The target was phosphoribosyl-ATP pyrophosphohydrolase from Pseudomonadota.

Target sequence: MNAQDFIEAVKLVVRDGAAEGVLSMAENPPGRGVTTEAKARAQWLKSLSHHDREQVLKLVEEGVDSAIFGLLCVIDGVRAVEDCGDKGSFELHYVKHGLSTPLNPENLIFLHDLFN

Starting minibinder sequence: SVLYADLTPRQRAAFERLRELAENPERASKEELQAAIAEVIDAAEELVGDDEEARRILDSERRALYYADPELLVKKMPQRLRVIGIDIDVLLQ

Predicted complex (target, then binder):
């Protein structure tokens, strides 16, 4: 699996359908322990016009996409998660049959560029 | 690839500033780094013209300004430009 294949998999497996899943769960919270807040949100979502529900869905989609892009920026070394001056770095490796392949070798491939 | 191009004064200034800041980003403010990176992206867009792949990468780097630490991003910008065929060391010689 190379970087392009990995990012296509991230789009299909992680990004696509995530927002629909969030709204579906929010509209119909499962289980018996549903909080008053969750019930109120479900009721509010069900009361929305089709147009307004579509706007909520688009914003959730943008949030999902932005979160993944931002995480890839961390992995690519352009967004810090440490506060110290002497920071480590991250590398993403695909490991199969004991062989390790770097997906974002230093300065050659930016995963956030492939995702965007 | 943009190997040999006559730079406008603004484009030259953007690439010279990038080279300076990539060496010592801690001496500039966050706002100065962000502005310098934005100027570099503008210059690069002008040089690559309608190359769709190069423009897609530049759009991604412009988006990255919203999320990135500019001190980290500025250090990687020279190599990002090389990926799209812009070698500032050659252009500024």
């Amino acid at each position: 699996m190379n970087a392009q294949d990995f990012i296509e998999a991230v789009k299909l497996v992680v990004r696509d359908g995530a927002a629909e899943g969030v709204l579906s769960m929010a509209e119909n919270p499962p289980g018996r322990g549903v909080t008053t807040e969750a019930k109120a949100r479900a009721q509010w979502l069900k009361s929305l016009s089709h147009h307004d529900r579509e706007q909520v869905l688009k914003l959730v989609e943008e949030g999902v996409d932005s979160a993944i892009f931002g995480l890839l920026c961390v992995i690519d070394g352009v967004r810090a998660v440490e506060d110290c001056g002497d920071k480590g770095s991250f590398e993403l490796h695909y490991v199969k049959h004991g062989l390790s392949t770097p997906l974002n070798p230093e300065n050659l491939i930016f995963l956030h560029d492939l995702f965007n | 690839s943009v190997l040999y191009a006559d730079l406008t004064p603004r484009q030259r200034a953007a690439f010279e500033r990038l080279r300076e800041l990539a060496e010592n980003p801690e001496r500039a403010s966050k706002e100065e780094l962000q502005a310098a990176i934005a100027e570099v992206i503008d210059a690069a867009e002008e040089l690559v013209g309608d190359d769709e792949e190069a423009r897609r990468i530049l759009d991604s780097e412009r988006r990255a300004l919203y999320y990135a630490d500019p001190e980290l991003l500025v250090k990687k910008m020279p190599q990002r430009l090389r990926v799209i065929g812009i070698d500032i060391d050659v252009l500024l010689q």

All structures and binding effects described here were predicted by computation, not measured.

The first candidate, p.Gln34Arg with p.Arg80Ala, was predicted to be highly beneficial for binding relative to the starting design. Binder Ala80 gave up arginine's salt bridge to target Asp113 but still lay against target Phe110, while binder position 34 made no lasting contact. New hydrogen bonds joined binder Arg56 and Gln79 to the target backbone at Asn116 and Pro105, respectively, and binder Ile57 met target Ile109. The smaller side chain may have let its neighbours settle closer, although neither replacement was tested alone. Both were carried forward.

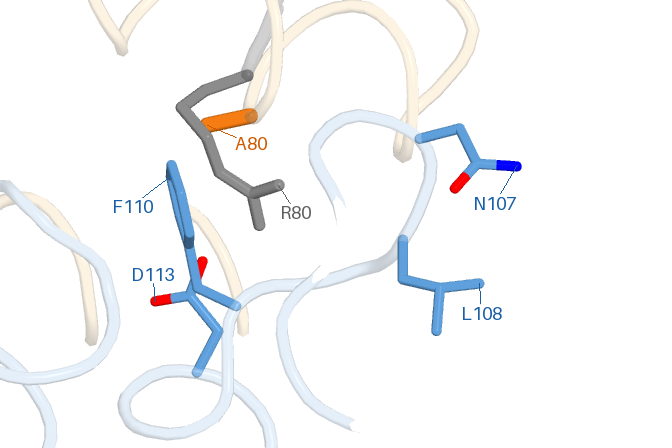
The p.Arg80Ala replacement near target Phe110 and Asp113, with the old side chain gray, the new one orange and target residues blue. Each close-up shows one of several predicted models, with close polar atoms joined by dashes; the discussion ignores those that don't recur across predictions.

With p.Arg56Gly and p.Tyr67Leu, the binder was expected to bind more loosely than the best design so far. Glycine lost the hydrogen bonds to the backbone of target Asp113 and Asn116. Leucine kept a hydrophobic contact with target Phe69 but lost the bonds to target Ser66 and Arg79. Either loss could have contributed.

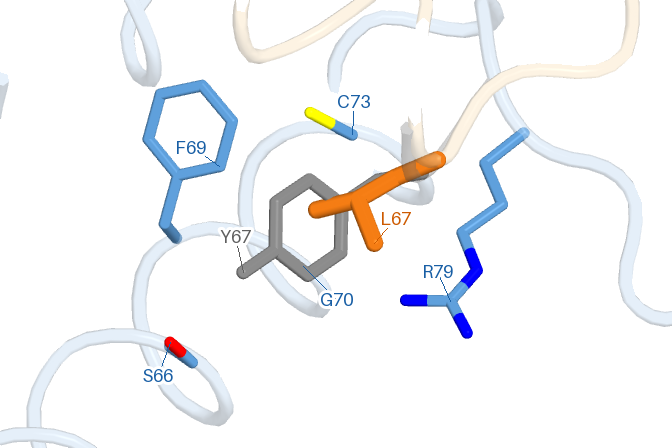
The p.Tyr67Leu replacement beside target Ser66, Phe69 and Arg79.

Next to the best design so far, the p.Ser60Asn, p.Arg63Tyr and p.Tyr67Glu candidate was predicted to bind far worse. Binder Asn60 lost the bond to the backbone of target His112, and binder Tyr63 lost arginine's salt bridge to target Asp65 and hydrogen bond to target Asn116. Binder Glu67 gained a salt bridge to target Arg79, apparently too little compensation.

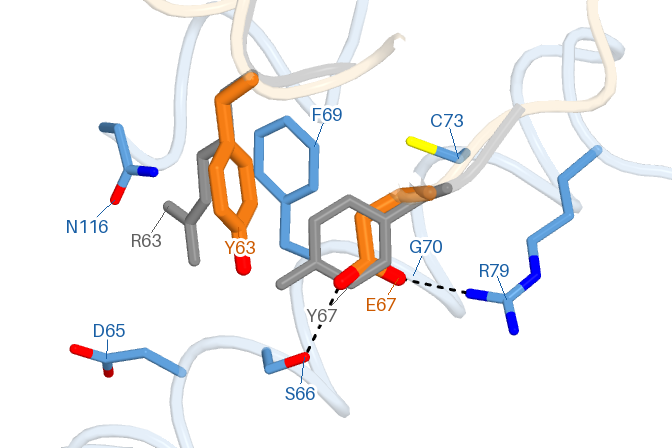
The p.Tyr67Glu and p.Arg63Tyr replacements with target Asp65, Phe69 and Arg79.

Combining p.Ala64Val, p.Tyr67Leu and p.Ala68Gly was modelled as detrimental to binding. Binder Val64 reached target Val78, but binder Gly68 only grazed that residue and binder Leu73 lost contact with it. Leucine at binder position 67 again offered target Ser66 no hydrogen bond. The added bulk may not have made up for these losses.

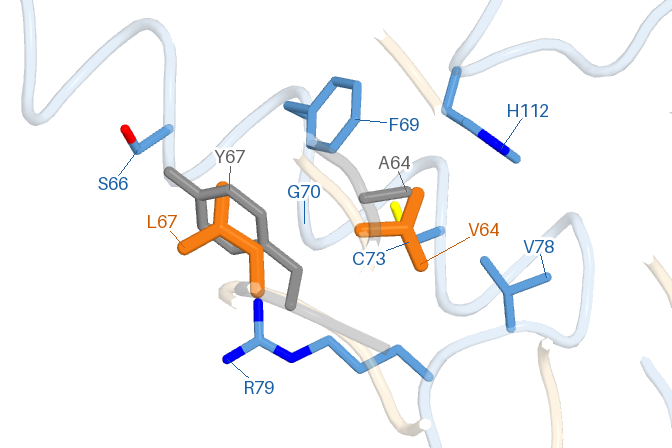
The p.Tyr67Leu and p.Ala64Val replacements near target Ser66, Phe69 and Val78.

For p.Ala64Ser, p.Tyr67Phe and p.Leu72Trp, the prediction was looser binding. Binder Ser64 and Phe67 both rested on target Phe69, but the ring lacked the hydroxyl that had bonded to target Ser66. Binder Trp72 exchanged target Arg79 for Gly77 and Lys87. The missing hydroxyl was a plausible cost, though not an isolated one.

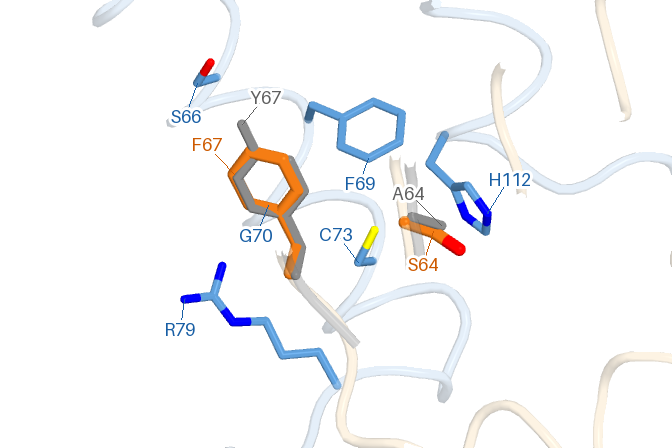
The p.Tyr67Phe and p.Ala64Ser replacements beside target Ser66, Phe69 and Gly70.

Against the best design so far, the p.Glu61Ala and p.Tyr67Ala candidate was computed to bind worse. Removing binder Glu61 relieved a close approach to the like charge of target Asp113 but sacrificed a hydrogen bond to target His112. Binder Ala67 still touched target Phe69 but no longer reached Ser66. The lost bonds perhaps outweighed the relief.

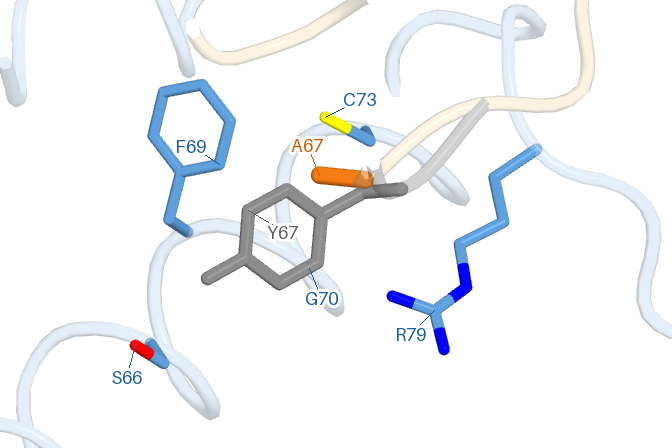
The p.Tyr67Ala replacement with target Ser66, Phe69 and Arg79.

Together, p.Arg63His and p.Leu72Phe were predicted to be detrimental. Histidine, shorter than arginine and mostly uncharged, stayed against target Phe69 but lost the links to target Asp65 and Asn116. Phenylalanine retained leucine's partners and added target Lys87, so the visible losses lay at binder position 63.

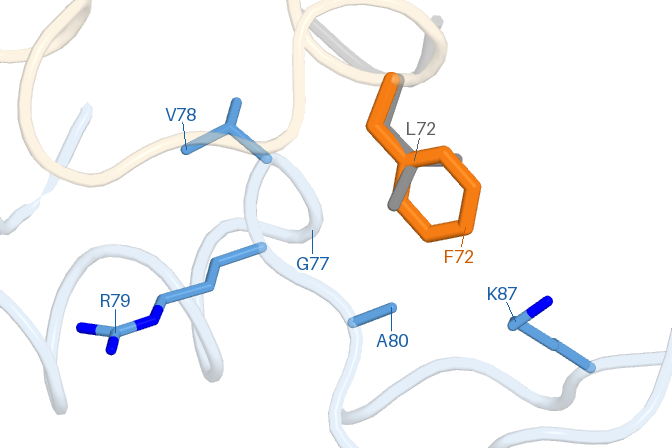
The p.Leu72Phe replacement among target Val78, Arg79, Ala80 and Lys87.

With p.Glu61Ile, p.Ala68Val and p.Gln79Arg, binding was expected to be much looser. Binder Arg79 kept glutamine's contacts and, like binder Lys76, gained a salt bridge to target Glu106, while binder Val68 stayed on target Val78. However, isoleucine could not bond to target His112, and binder Leu73 and Ala80 parted from target Val78 and Phe110, respectively. New charge pairs seemed a poor substitute for that fit.

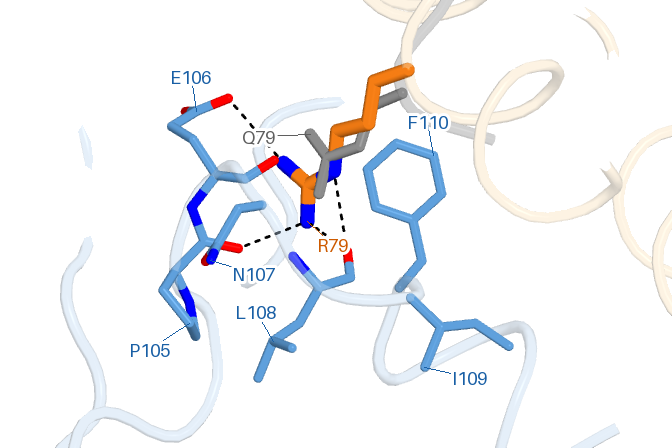
The p.Gln79Arg replacement beside target Pro105, Glu106, Leu108 and Phe110.

Compared with the best design so far, the p.Arg56Lys, p.Glu61Arg and p.Val83Ile candidate was modelled to bind worse. Binder Arg61 turned the repulsion with target Asp113 into a salt bridge and still bonded to target His112, and binder Ile83 remained on target Ile109. Binder Lys56 lost arginine's bonds to the target backbone, and binder Gln79 lost its bond to target Pro105. These mixed changes identified no single cause.

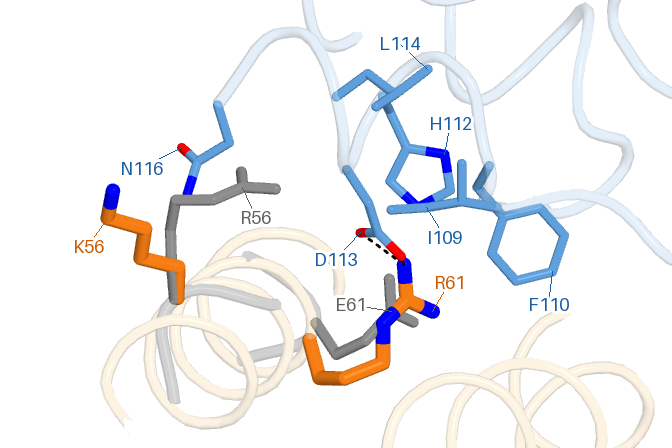
The p.Glu61Arg and p.Arg56Lys replacements near target His112, Asp113 and Asn116.

The pair p.Ala64Val and p.Asp69Gly was predicted to be severely detrimental. Binder Asp69 had hydrogen-bonded to the backbone of target Val78 and Ala80, whereas glycine held no stable contact. Binder Val64 gained target Val78 and His112, but binder Tyr67 came away from target Ser66 and Phe69. A more flexible loop, crowding by valine, or both may have displaced the tyrosine.

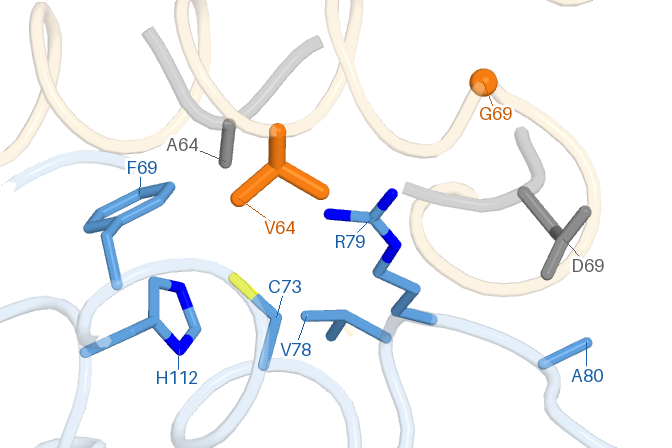
The p.Ala64Val and p.Asp69Gly replacements with target Phe69, Val78 and Ala80.

For p.Arg63Lys, p.Asp69Ser and p.Ala80Tyr, the computed result was much looser binding. Each new residue preserved its predecessor's contacts, so these explained little. Nearby, binder Gln79 lost its bonds to the backbone of target Pro105 and Leu108, possibly because a bulky residue had returned to binder position 80.

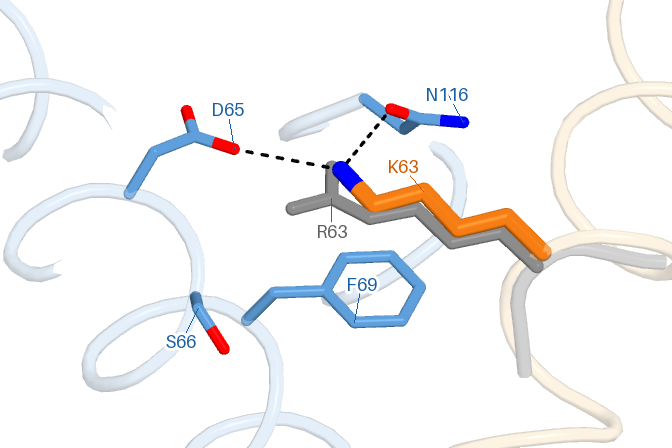
The p.Arg63Lys replacement beside target Asp65, Phe69 and Asn116.

Next to the best design so far, the p.Ile57Leu and p.Glu61Asp candidate was expected to bind far worse. Leucine still met target Ile109, but the shorter aspartate lost the bond to target His112 while remaining near the negative charge of target Asp113. Binder Ala80 also left target Phe110. Aspartate thus appeared to keep glutamate's drawback without its benefit.

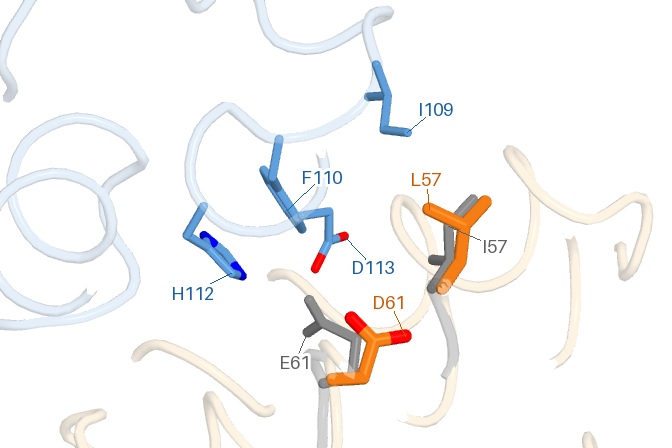
The p.Glu61Asp and p.Ile57Leu replacements near target Ile109, His112 and Asp113.

The combination of p.Val40Ala, p.Arg55Ala and p.Met77Phe was predicted to be beneficial for binding. None of these binder positions engaged the target consistently before or after, so the contacts did not explain the gain, although an effect on the binder's own helices was conceivable. All three replacements were carried forward.

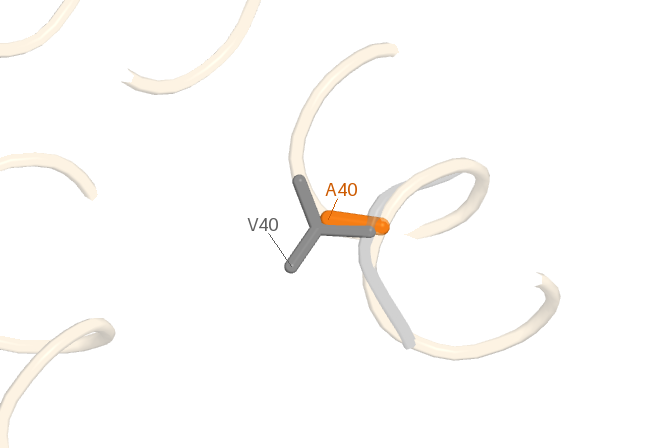
The p.Val40Ala replacement, with no target residue near enough to be drawn.

With p.Ile57Met and p.Leu72Phe, this updated binder was modelled to bind much more loosely. Binder position 57 shifted from hydrophobic target Ile109 to charged Asp113, presumably a poorer partner for methionine. Phenylalanine traded target Arg79 for Lys87, and binder Arg56 lost its bonds to the target backbone.

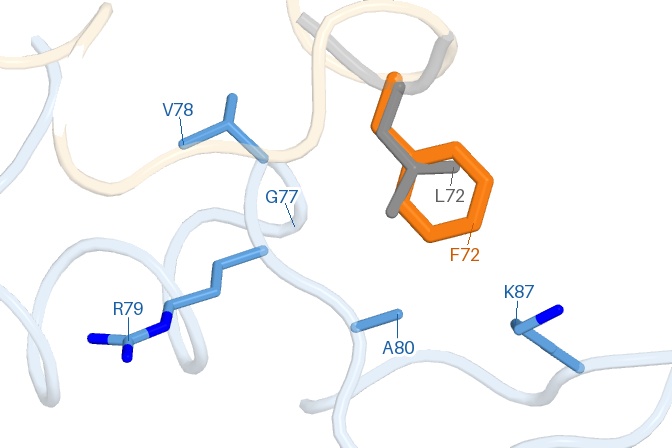
The p.Leu72Phe replacement with target Val78, Arg79, Ala80 and Lys87.

Relative to the best design so far, the p.Arg63Tyr and p.Leu73Met candidate was predicted to bind worse. Methionine maintained contact with target Val78, while tyrosine again kept target Phe69 but lost Asp65 and Asn116. Neighbouring contacts also shifted, but the recurring pattern suggested a preference for positive charge at binder position 63.

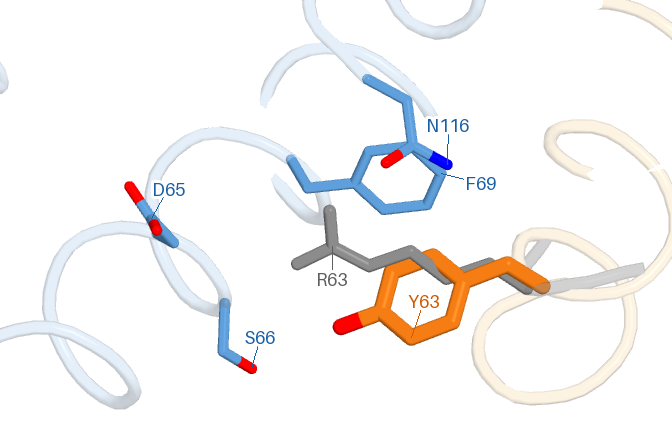
The p.Arg63Tyr replacement near target Asp65, Phe69 and Asn116.

Together, p.Glu23Ala and p.Arg63Lys were computed to be roughly neutral for binding and were not retained. Binder position 23 lay outside the interface, and lysine reproduced arginine's contacts with target Asp65, Phe69 and Asn116. Either long, positive side chain seemed adequate, which pointed to the accompanying replacements in the earlier p.Arg63Lys candidate as the source of its decline.

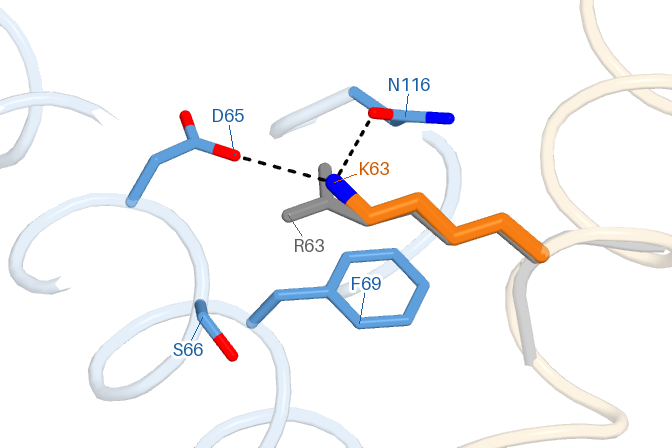
The p.Arg63Lys replacement with target Asp65, Ser66, Phe69 and Asn116.

With p.Arg56Lys and p.Ser60Gly, the binder was expected to bind much like the best design so far, which was therefore kept. Both new residues merely brushed the target, giving up hydrogen bonds to its His112, Asp113 and Asn116, while binder Glu61 gained contact with target Phe110. Those bonds appeared dispensable, at least in this combination.

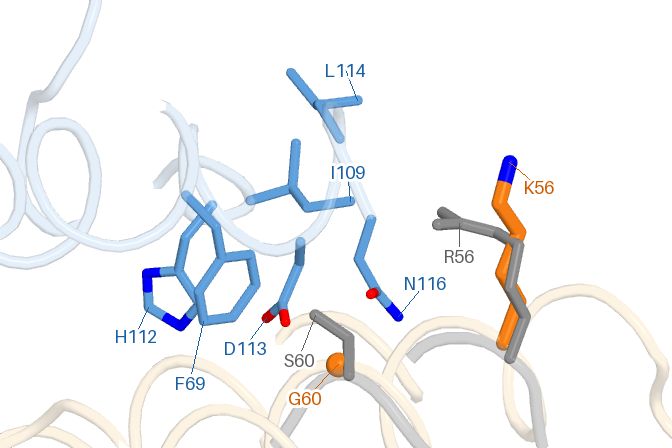
The p.Ser60Gly and p.Arg56Lys replacements beside target His112, Asp113 and Asn116.

Next to the best design so far, the p.Ser60Asp, p.Arg63Lys and p.Val83Asn candidate was predicted to bind far worse. Binder Asp60 bonded to target Asn116 but placed a negative charge beside target Asp113, and binder Lys63 this time retained only target Phe69. Binder Asn83 set a polar amide against target Ile109, and binder Gln79 lost target Glu106. Charge repulsion and a poorer hydrophobic match were both plausible causes.

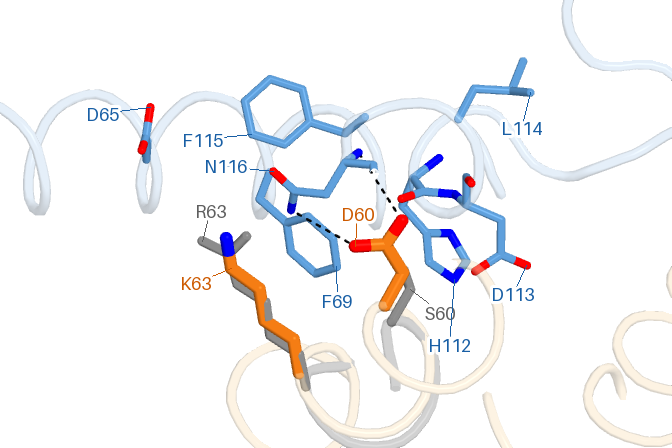
The p.Ser60Asp and p.Arg63Lys replacements near target Asp65, Phe69, Asp113 and Asn116.

The best design overall carried p.Gln34Arg, p.Val40Ala, p.Arg55Ala, p.Met77Phe and p.Arg80Ala. It was predicted to bind far better than the starting design, and its interface was modelled with confidence.

Final sequence: SVLYADLTPRQRAAFERLRELAENPERASKEELRAAIAEAIDAAEELVGDDEEAARILDSERRALYYADPELLVKKFPQALRVIGIDIDVLLQ

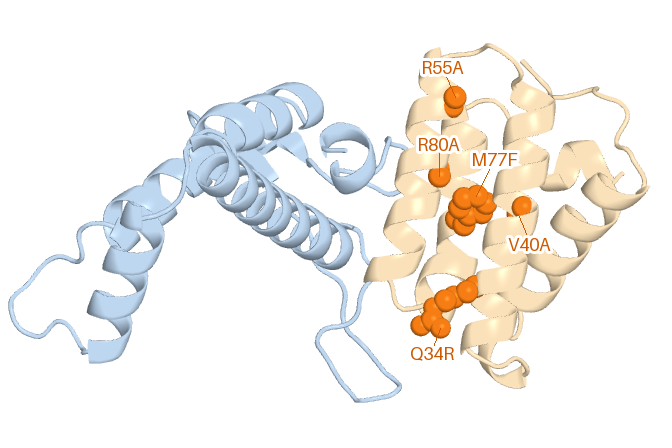
The whole final complex, with the target pale blue, the binder pale orange and side chains that differ from the start as orange spheres.

The predictions favored an interface carried by the binder's third and fourth helices and the loop between them. Around target Phe69, they favored binder Ala64, arginine or lysine at binder position 63 to pair with target Asp65, and binder Tyr67 to bond to target Ser66. Binder Asp69 held the backbone of the target loop around Val78, while binder Ala68, Leu72, Leu73 and Lys76 surrounded that valine. Target Ile109 and Phe110 were best matched by nonpolar binder Ile57 and Val83 and a small binder Ala80, with binder Gln79 bonding to the adjacent backbone. Binder Glu61, bonded to target His112, was never bettered despite the nearby like charge, whereas binder positions 56 and 60 tolerated lysine and glycine together.

The predictions disfavored candidates with aspartate at binder position 60 or 61, no positive charge at 63, loss of tyrosine at 67, glycine in the connecting loop, an aromatic ring at 72 or bulk at 80. They also showed that replacements away from the interface could help. Because every candidate combined replacements, each preference for a single position remained an inference.